Scientist: The target is bacterial methionine aminopeptidase: MITFKSPSDLAHMRRAGVLVADVLRYLRGLIKPGVDTLSLDRFAEDLIVRGGGRPAFKGYKVPGIRRPFPGTICASINEEVVHGIPSADRILREGDILSVDVGVSVDGWYADAACTYPVGEISDLRRRLLEVTLGGLKAAMGVLREGATVGDVGSAVERVVKGAQMGLVRDYAGHGIGRRLHEAPQIPNYGRPGSGITLKSRMTICVEPMVMTGGEAVRSCDDGWTVVTADGSDAAHFEHTLLVTPDGCEVLTPWED

The starting nanobody, numbered sequentially, is: QVQLQESGGGLVQSGGSLRLSCAASRNISEMFSMGWYRQAPGNQRELVASIYSEGIIEYVDSVKGRFTISRDIAENTVYLQMNSLNPEDTAVYYCKGSEFDGIHLKSYWGKGTQVTVSS

Folding the sequences together gives this model.
């Protein structure tokens, strides 16, 4: 069931979104050469818990095979697309890029967002990757409104990424969000303008482009979680939780501020 | 990690019917969603129909009333019954499965099956 959020529902989601945004904003000041990703994870968890939230990713279990995800954040370095596991042995270096994804619940309502950060001075190609990936997210936000289709949103991302001659991760999609971390509808980062379901006011969705500097193939690592580019090229990831409005969208995870 | 195999495509005259099948290598009741996309030459791939694990079904407007998505959990198979076909339905049809892989919604694709509707 696609759900529409009441003002009371949105109050909870905004509180969760502020915590997500706070984590991402404060991590920006901590991300520098020499910092390990476990320290970032511990900081994020403390901020979330002290703010009255709960980490949404920690302890998540997939049926059948894998250990539960151990972190509060995903911390993915360079060629790691998603699901990088925080570790004391994973120390950031000058020139790295770090993708951080974090989900929070407050009173059973969820918010989810991600940013990719430069670690010190980064190469021109890495800087362009960050700009293109964020540009894809902004393009999707620019078309989002009541009456836009899921295809409108996805095609806006796809156009930016392919226009920059970069690889688009097609194996992962955005999603609805609310009382669960993942709800209908699916929000692919590609599509045909005008296709798919029509979005309506008071829906809440995540848009989360993932872009690669090289080919579009990915592979899973032996740790059971980390996904990397198959060719070792770099990847970036940006995400907002968004409320659909009559004439646009409202950012529920204002980490840019 | 999940393999999807489509079958049932082919050539059919306008007004006719076809039934597409998608066999999955995993238990489809545990998937977040299963669905069908299509792509005509020179066009982007577009959603046709999806069925979510809780039974919610969605269709693109152009196929409502003509196409029906269904699943058989015991056979690990998703179907697309296509009635009242017209030439604009000509495309390669792809099965898509989506599952939550811990933190993100991951999609898997079949190889596609050609549907051609002649006048």
């Amino acid at each position: 069931m696609i759900t529409f959020k009441s003002p009371s529902d949105l109050a909870h989601m905004r509180r969760a979104g502020v915590l997500v945004a706070d984590v991402l904003r404060y991590l920006r000041g901590l991300i520098k050469p020499g910092v390990d990703t476990l320290s970032l994870d511990r900081f994020a968890e403390d901020l979330i818990v002290r703010g009255g939230g709960r980490p949404a990713f920690k302890g998540y279990k997939v049926p059948g095979i894998r250990r539960p995800f151990p972190g509060t954040i995903c911390a993915s370095i360079n060629e790691e697309v998603v699901h990088g596991i925080p570790s004391a042995d994973r120390i950031l270096r000058e020139g790295d890029i770090l993708s951080v994804d974090v989900g929070v619940s407050v009173d059973g309502w969820y918010a989810d967002a991600a940013c990719t950060y430069p670690v010190g001075e980064i190469s021109d190609l890495r800087r362009r990757l960050l700009e293109v990936t964020l540009g894809g997210l902004k393009a999707a936000m620019g078309v989002l409104r009541e009456g836009a289709t899921v295809g409108d949103v996805g095609s806006a991302v796809e156009r930016v990424v392919k226009g920059a001659q970069m690889g688009l991760v097609r194996d992962y999609a955005g999603h609805g969000i609310g009382r669960r971390l993942h709800e209908a509808p699916q929000i692919p980062n590609y599509g045909r303008p005008g296709s798919g379901i029509t979005l309506k006011s008071r829906m809440t969705i995540c848009v989360e482009p993932m872009v690669m500097t090289g080919g579009e193939a990915v592979r899973s690592c032996d740790d059971g979680w980390t996904v990397v580019t198959a060719d070792g090229s770099d990847a970036a990831h940006f995400e907002h939780t968004l409320l659909v409005t009559p004439d646009g969208c409202e950012v529920l995870t204002p980490w840019e501020d | 990690q999940v393999q999807l195999q489509e079958s049932g495509g082919g050539l059919v005259q306008s007004g006719g019917s076809l039934r597409l099948s998608c066999a999955a290598s995993r238990n489809i009741s545990e998937m977040f969603s299963m669905g069908w996309y299509r792509q005509a030459p020179g066009n982007q791939r577009e959603l046709v129909a999806s069925i979510y694990s809780e039974g919610i079904i969605e269709y693109v407007d152009s196929v409502k009333g003509r196409f029906t998505i269904s699943r058989d959990i015991a056979e690990n198979t998703v179907y697309l019954q296509m009635n009242s076909l017209n030439p604009e339905d000509t495309a390669v049809y792809y099965c898509k499965g989506s599952e939550f892989d811990g933190i993100h919604l991951k999609s898997y694709w079949g190889k596609g099956t050609q549907v051609t509707v002649s006048s």

Colleague: All structures and outcomes here are computed predictions, unverified by experiment.

Scientist: Can mutating the binder's CDR3 aspartate 101 to proline and lysine 106 to arginine beat the starting design?

Colleague: No, it is predicted to fall far short. Originally both residues contact target Tyr172, and Asp101's backbone hydrogen-bonds to target Arg66. The variant has no reliable pose, and neither mutation can be singled out.

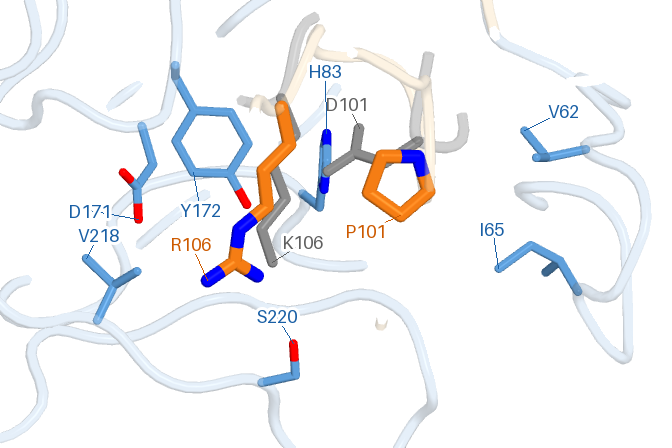
Aspartate 101 to proline and lysine 106 to arginine near target His83, Asp171 and Tyr172, with old side chains gray, new ones orange and target residues blue. In every panel, a dashed line is a polar contact in that particular model; a bond that most other predictions lack is treated as absent in the text.

Scientist: Estimate the effect of glutamate 58 to tyrosine in CDR2, with serine 98 to threonine in CDR3.

Colleague: Binding likely improves, making this the incumbent. Glu58 rests against target Ile197; tyrosine also covers Gly196 and hydrogen-bonds to its backbone. Thr98 keeps serine's bond to target Gln186. The ring plausibly suits that patch, though the mutations share the credit.

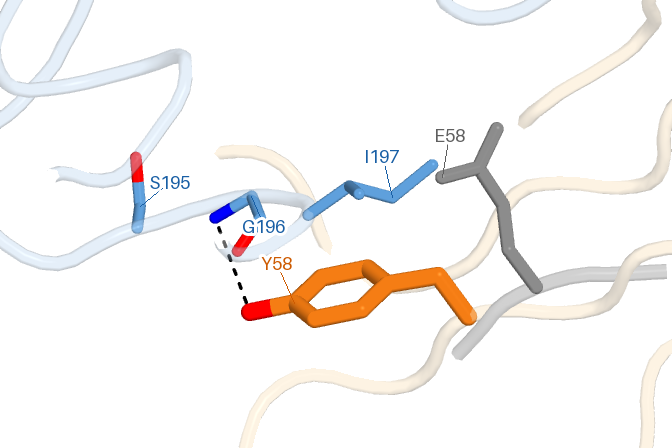
Glutamate 58 to tyrosine beside target Ser195, Gly196 and Ile197.

Scientist: Any penalty from serine 53 to arginine, aspartate 101 to glutamate and isoleucine 103 to proline?

Colleague: None; a gain is predicted, and all three carry forward. CDR2 position 53 makes no lasting contact either way. Asp101 only grazes the target in the preceding design, whereas the longer glutamate packs and hydrogen-bonds with target His83 and Tyr172. In CDR3, Pro103 gives up target Phe69 and Trp225 but retains Phe57, Cys74, His83 and a backbone bond to His182. Proline may stiffen the loop, but no contribution is isolated.

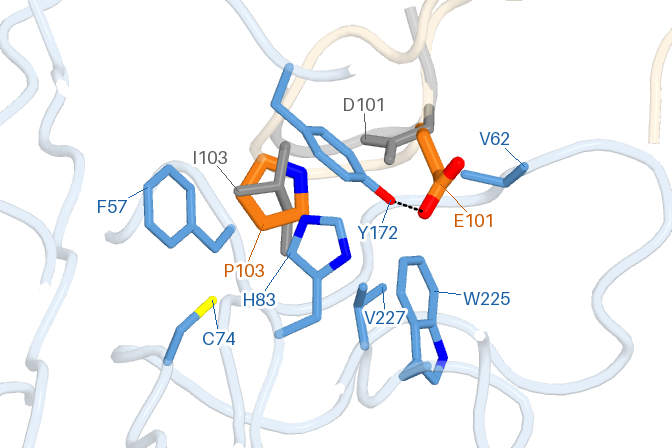
Isoleucine 103 to proline and aspartate 101 to glutamate among target Phe57, Cys74, His83 and Tyr172.

Scientist: Which binds tighter, the incumbent or a candidate with glutamate 54 to aspartate, tyrosine 58 to glutamate and proline 103 to leucine?

Colleague: The incumbent, by a wide predicted margin. CDR2 position 54 trades a bond to target Ala184's backbone for a salt bridge with Arg180. Glu58 loses target Gly196, while Leu103 leaves Cys74 and reaches Tyr60 and Phe69. New contacts evidently don't guarantee improvement.

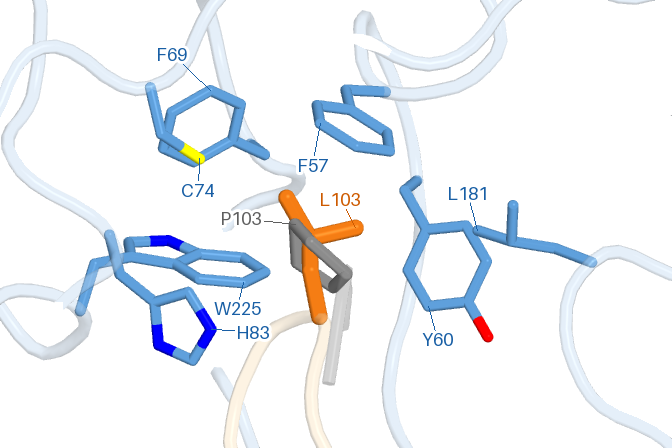
Proline 103 to leucine among target Phe57, Tyr60, Phe69 and His83.

Scientist: Is affinity gained or lost with isoleucine 56 to phenylalanine, tyrosine 58 to histidine and glycine 102 to isoleucine?

Colleague: Likely lost, heavily, with no dependable pose. In the incumbent, CDR2's Ile56 lies against target Met1 and Ile2, Tyr58 covers Gly196 and Ile197, and CDR3's Gly102 brushes Tyr60, Val62, Leu181, His182 and Trp225. Any of the three mutations could be responsible.

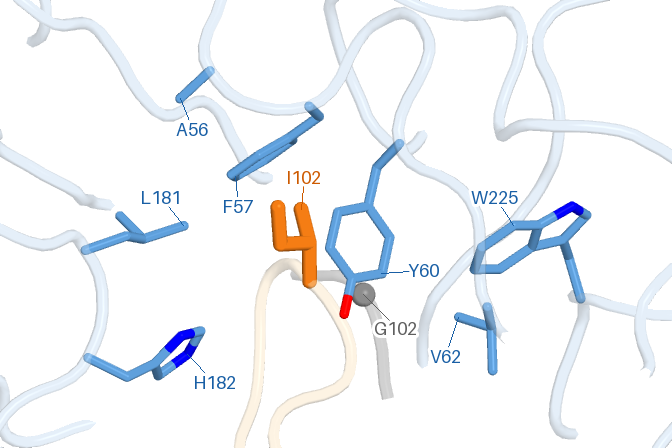
Glycine 102 to isoleucine near target Tyr60, Val62, Leu181 and Trp225.

Scientist: Which way does binding move with glycine 102 to leucine alone?

Colleague: Sharply downward in the prediction, again without a trustworthy pose. Glycine's light contacts may reflect a space too tight for a large side chain, or the loop may need its backbone freedom. Either would fit the isoleucine result too.

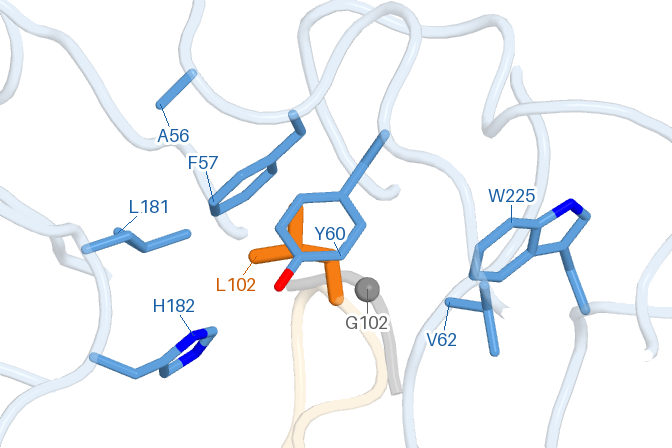
Glycine 102 to leucine, laid onto the earlier design's pose, near target Tyr60, Val62, Leu181 and Trp225.

Scientist: Can arginine 26 to asparagine, with glutamate 54 to alanine, out-bind the incumbent?

Colleague: No, it is modelled as far weaker. Arg26 in CDR1 hydrogen-bonds to target Pro63's backbone, and Glu54 to Ala184's. Neither shorter replacement holds a contact. Binder Tyr52, Ile56 and Tyr58 also lose some packing, suggesting that CDR2 loosens.

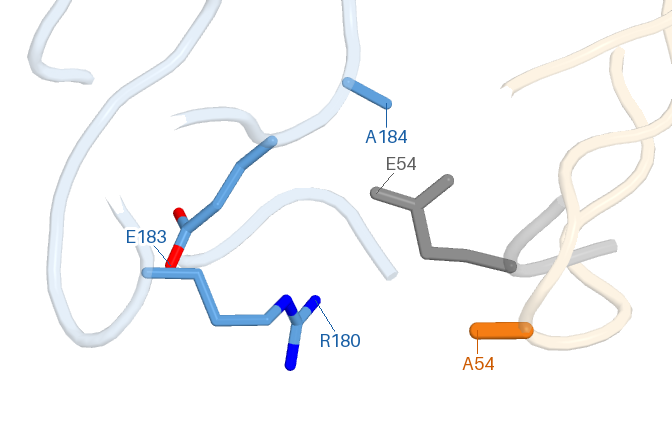
Glutamate 54 to alanine near target Arg180, Glu183 and Ala184.

Scientist: What is your estimate for tyrosine 52 to tryptophan, isoleucine 56 to phenylalanine and histidine 104 to tyrosine?

Colleague: They likely impair binding severely, and no credible pose emerges. CDR2's Tyr52 ordinarily lies against target Ala184, Pro185 and Ile197 and bonds to Gln186's backbone, while Ile56 meets Met1 and Ile2. CDR3's His104 hydrogen-bonds to target His83, Asp101 and Glu208. Larger rings could disrupt these fits, but the culprit is unresolved.

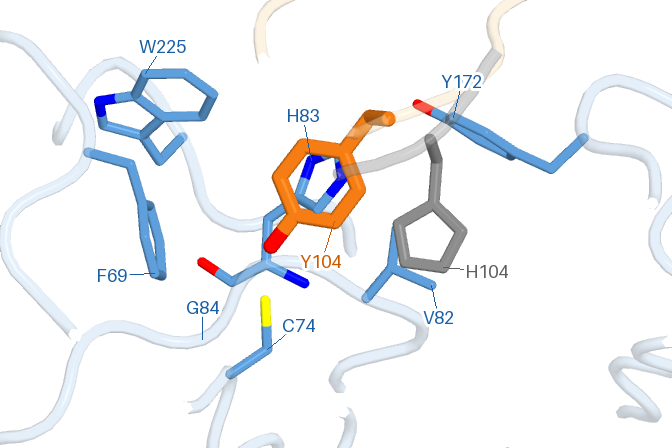
Histidine 104 to tyrosine, laid onto the earlier design's pose, near target Val82, His83 and Tyr172.

Scientist: Is there a penalty for proline 103 to leucine by itself?

Colleague: Yes, a large predicted one. Proline nestles against target Phe57, Cys74 and His83, while leucine yields no reliable pose. Isoleucine was accommodated earlier, so size alone seems insufficient; shape or backbone restraint may matter.

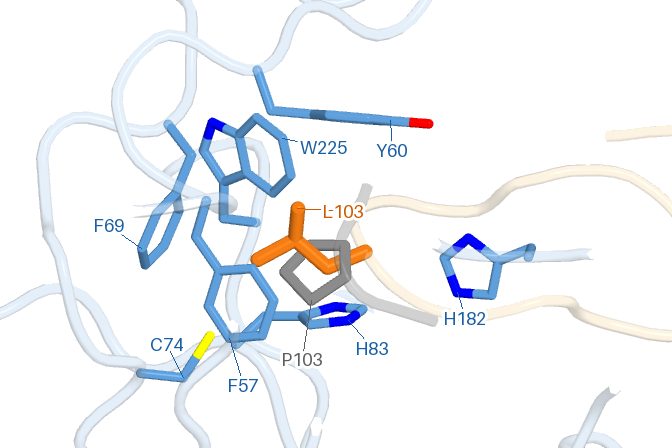
Proline 103 to leucine near target Phe57, Cys74 and His83.

Scientist: Compare glutamate 101 to phenylalanine with the incumbent: which binds tighter?

Colleague: The phenylalanine candidate is predicted to, and it becomes the incumbent. Glutamate's hydrogen bonds to target His83 and Tyr172 disappear, but the ring packs against Val62, Ile65, His83 and Trp225. Burying this largely nonpolar patch probably outweighs the lost bonds.

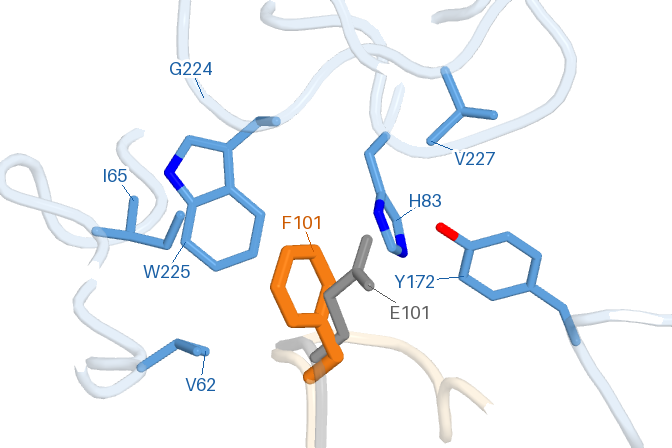
Glutamate 101 to phenylalanine among target Val62, Ile65, His83 and Trp225.

Scientist: Assess isoleucine 56 to threonine, phenylalanine 101 to tryptophan and glycine 102 to leucine.

Colleague: That candidate likely loses a great deal of affinity and has no convincing pose. It alters the residues touching target Met1 and Ile2 and the Val62 patch. Leu102 was already damaging alone, so this says little about threonine or tryptophan.

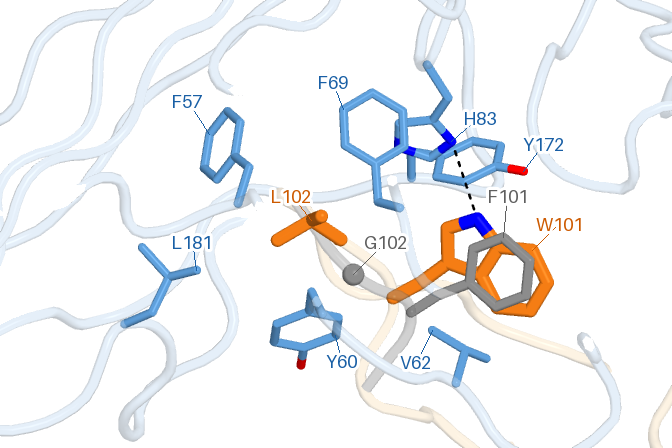
Phenylalanine 101 to tryptophan and glycine 102 to leucine near target Tyr60, Val62 and His83.

Scientist: Where does binding go with arginine 26 to asparagine and phenylalanine 100 to leucine?

Colleague: Predicted binding stays about flat, so the incumbent remains. Asn26 loses target Pro63, while CDR3's Leu100 touches target His182 as phenylalanine does. Arg26 looks dispensable here, hinting that Ala54 drove the earlier drop, although the background differs.

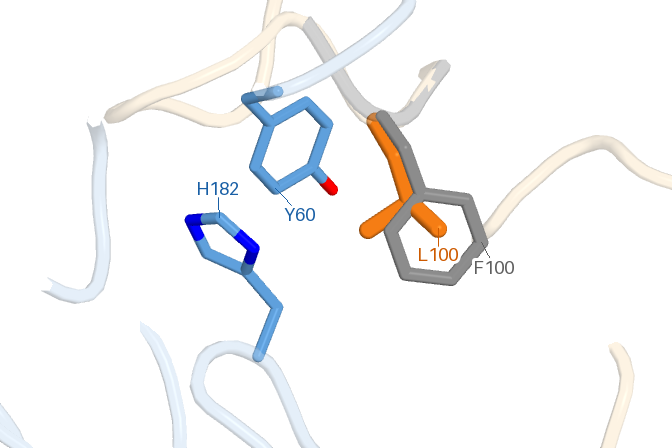
Phenylalanine 100 to leucine beside target Tyr60 and His182.

Scientist: With Phe101 present, can proline 103 to leucine out-bind the incumbent?

Colleague: No, it is predicted to be far weaker. Proline's fit against target Phe57, Cys74 and His83 again gives way to an uncertain pose, so the preference holds with either neighbour at 101.

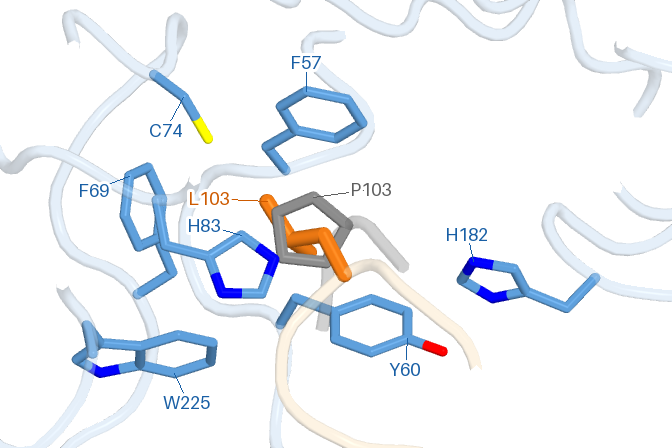
Proline 103 to leucine near target Phe57, Cys74, His83 and Trp225.

Scientist: Estimate the effect of tyrosine 58 to asparagine with lysine 96 to valine.

Colleague: They likely impair binding. Asn58 still touches target Gly196 and Ile197 but lacks the backbone hydrogen bond. At the base of CDR3, valine cannot make lysine's bonds to target Gln186 and Tyr190. Either loss could contribute.

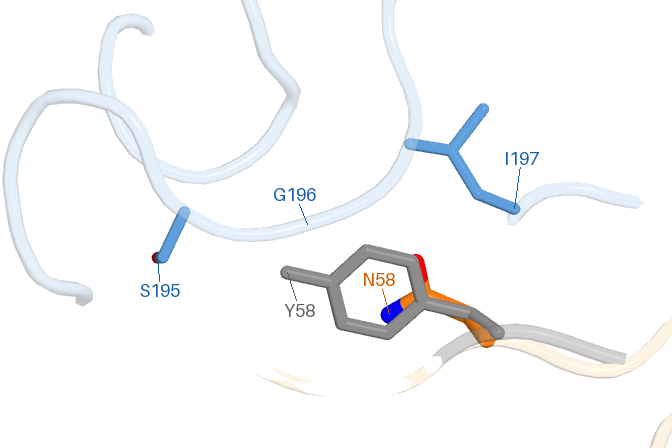
Tyrosine 58 to asparagine beside target Ser195, Gly196 and Ile197.

Scientist: Which design is best overall?

Colleague: The one carrying Arg53, Tyr58, Thr98, Phe101 and Pro103, predicted to bind far better than the start, with a confidently modelled interface: QVQLQESGGGLVQSGGSLRLSCAASRNISEMFSMGWYRQAPGNQRELVASIYREGIIYYVDSVKGRFTISRDIAENTVYLQMNSLNPEDTAVYYCKGTEFFGPHLKSYWGKGTQVTVSS

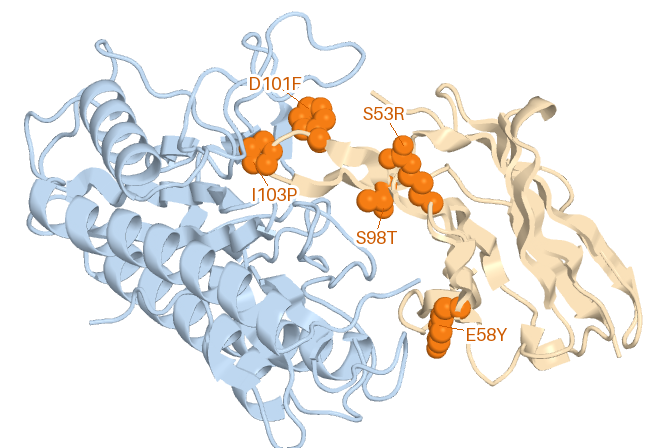
The final complex, with the target pale blue, the binder pale orange and side chains that differ from the start as orange spheres.

Scientist: What does this target want from a binder?

Colleague: The predictions favor a closely fitted CDR3: phenylalanine at 101 against target Val62, Ile65 and Trp225, glycine at 102, and proline at 103 against target Phe57 and Cys74. Single mutations support those three choices.

Contacts and combined mutations more tentatively favor His104 for target His83, Asp101 and Glu208, and hydrogen-bonding Lys96 and Thr98 for target Gln186. In CDR2 they favor Tyr52 and Tyr58 around target Ile197, Ile56 against Met1 and Ile2, and Glu54, which finally pairs with target Arg180. Binder positions 26 and 100 appear more forgiving. The changes to avoid are bulk at 102, leucine at 103 and, less certainly, stripping the hydrogen-bonding groups from 54, 58 or 96.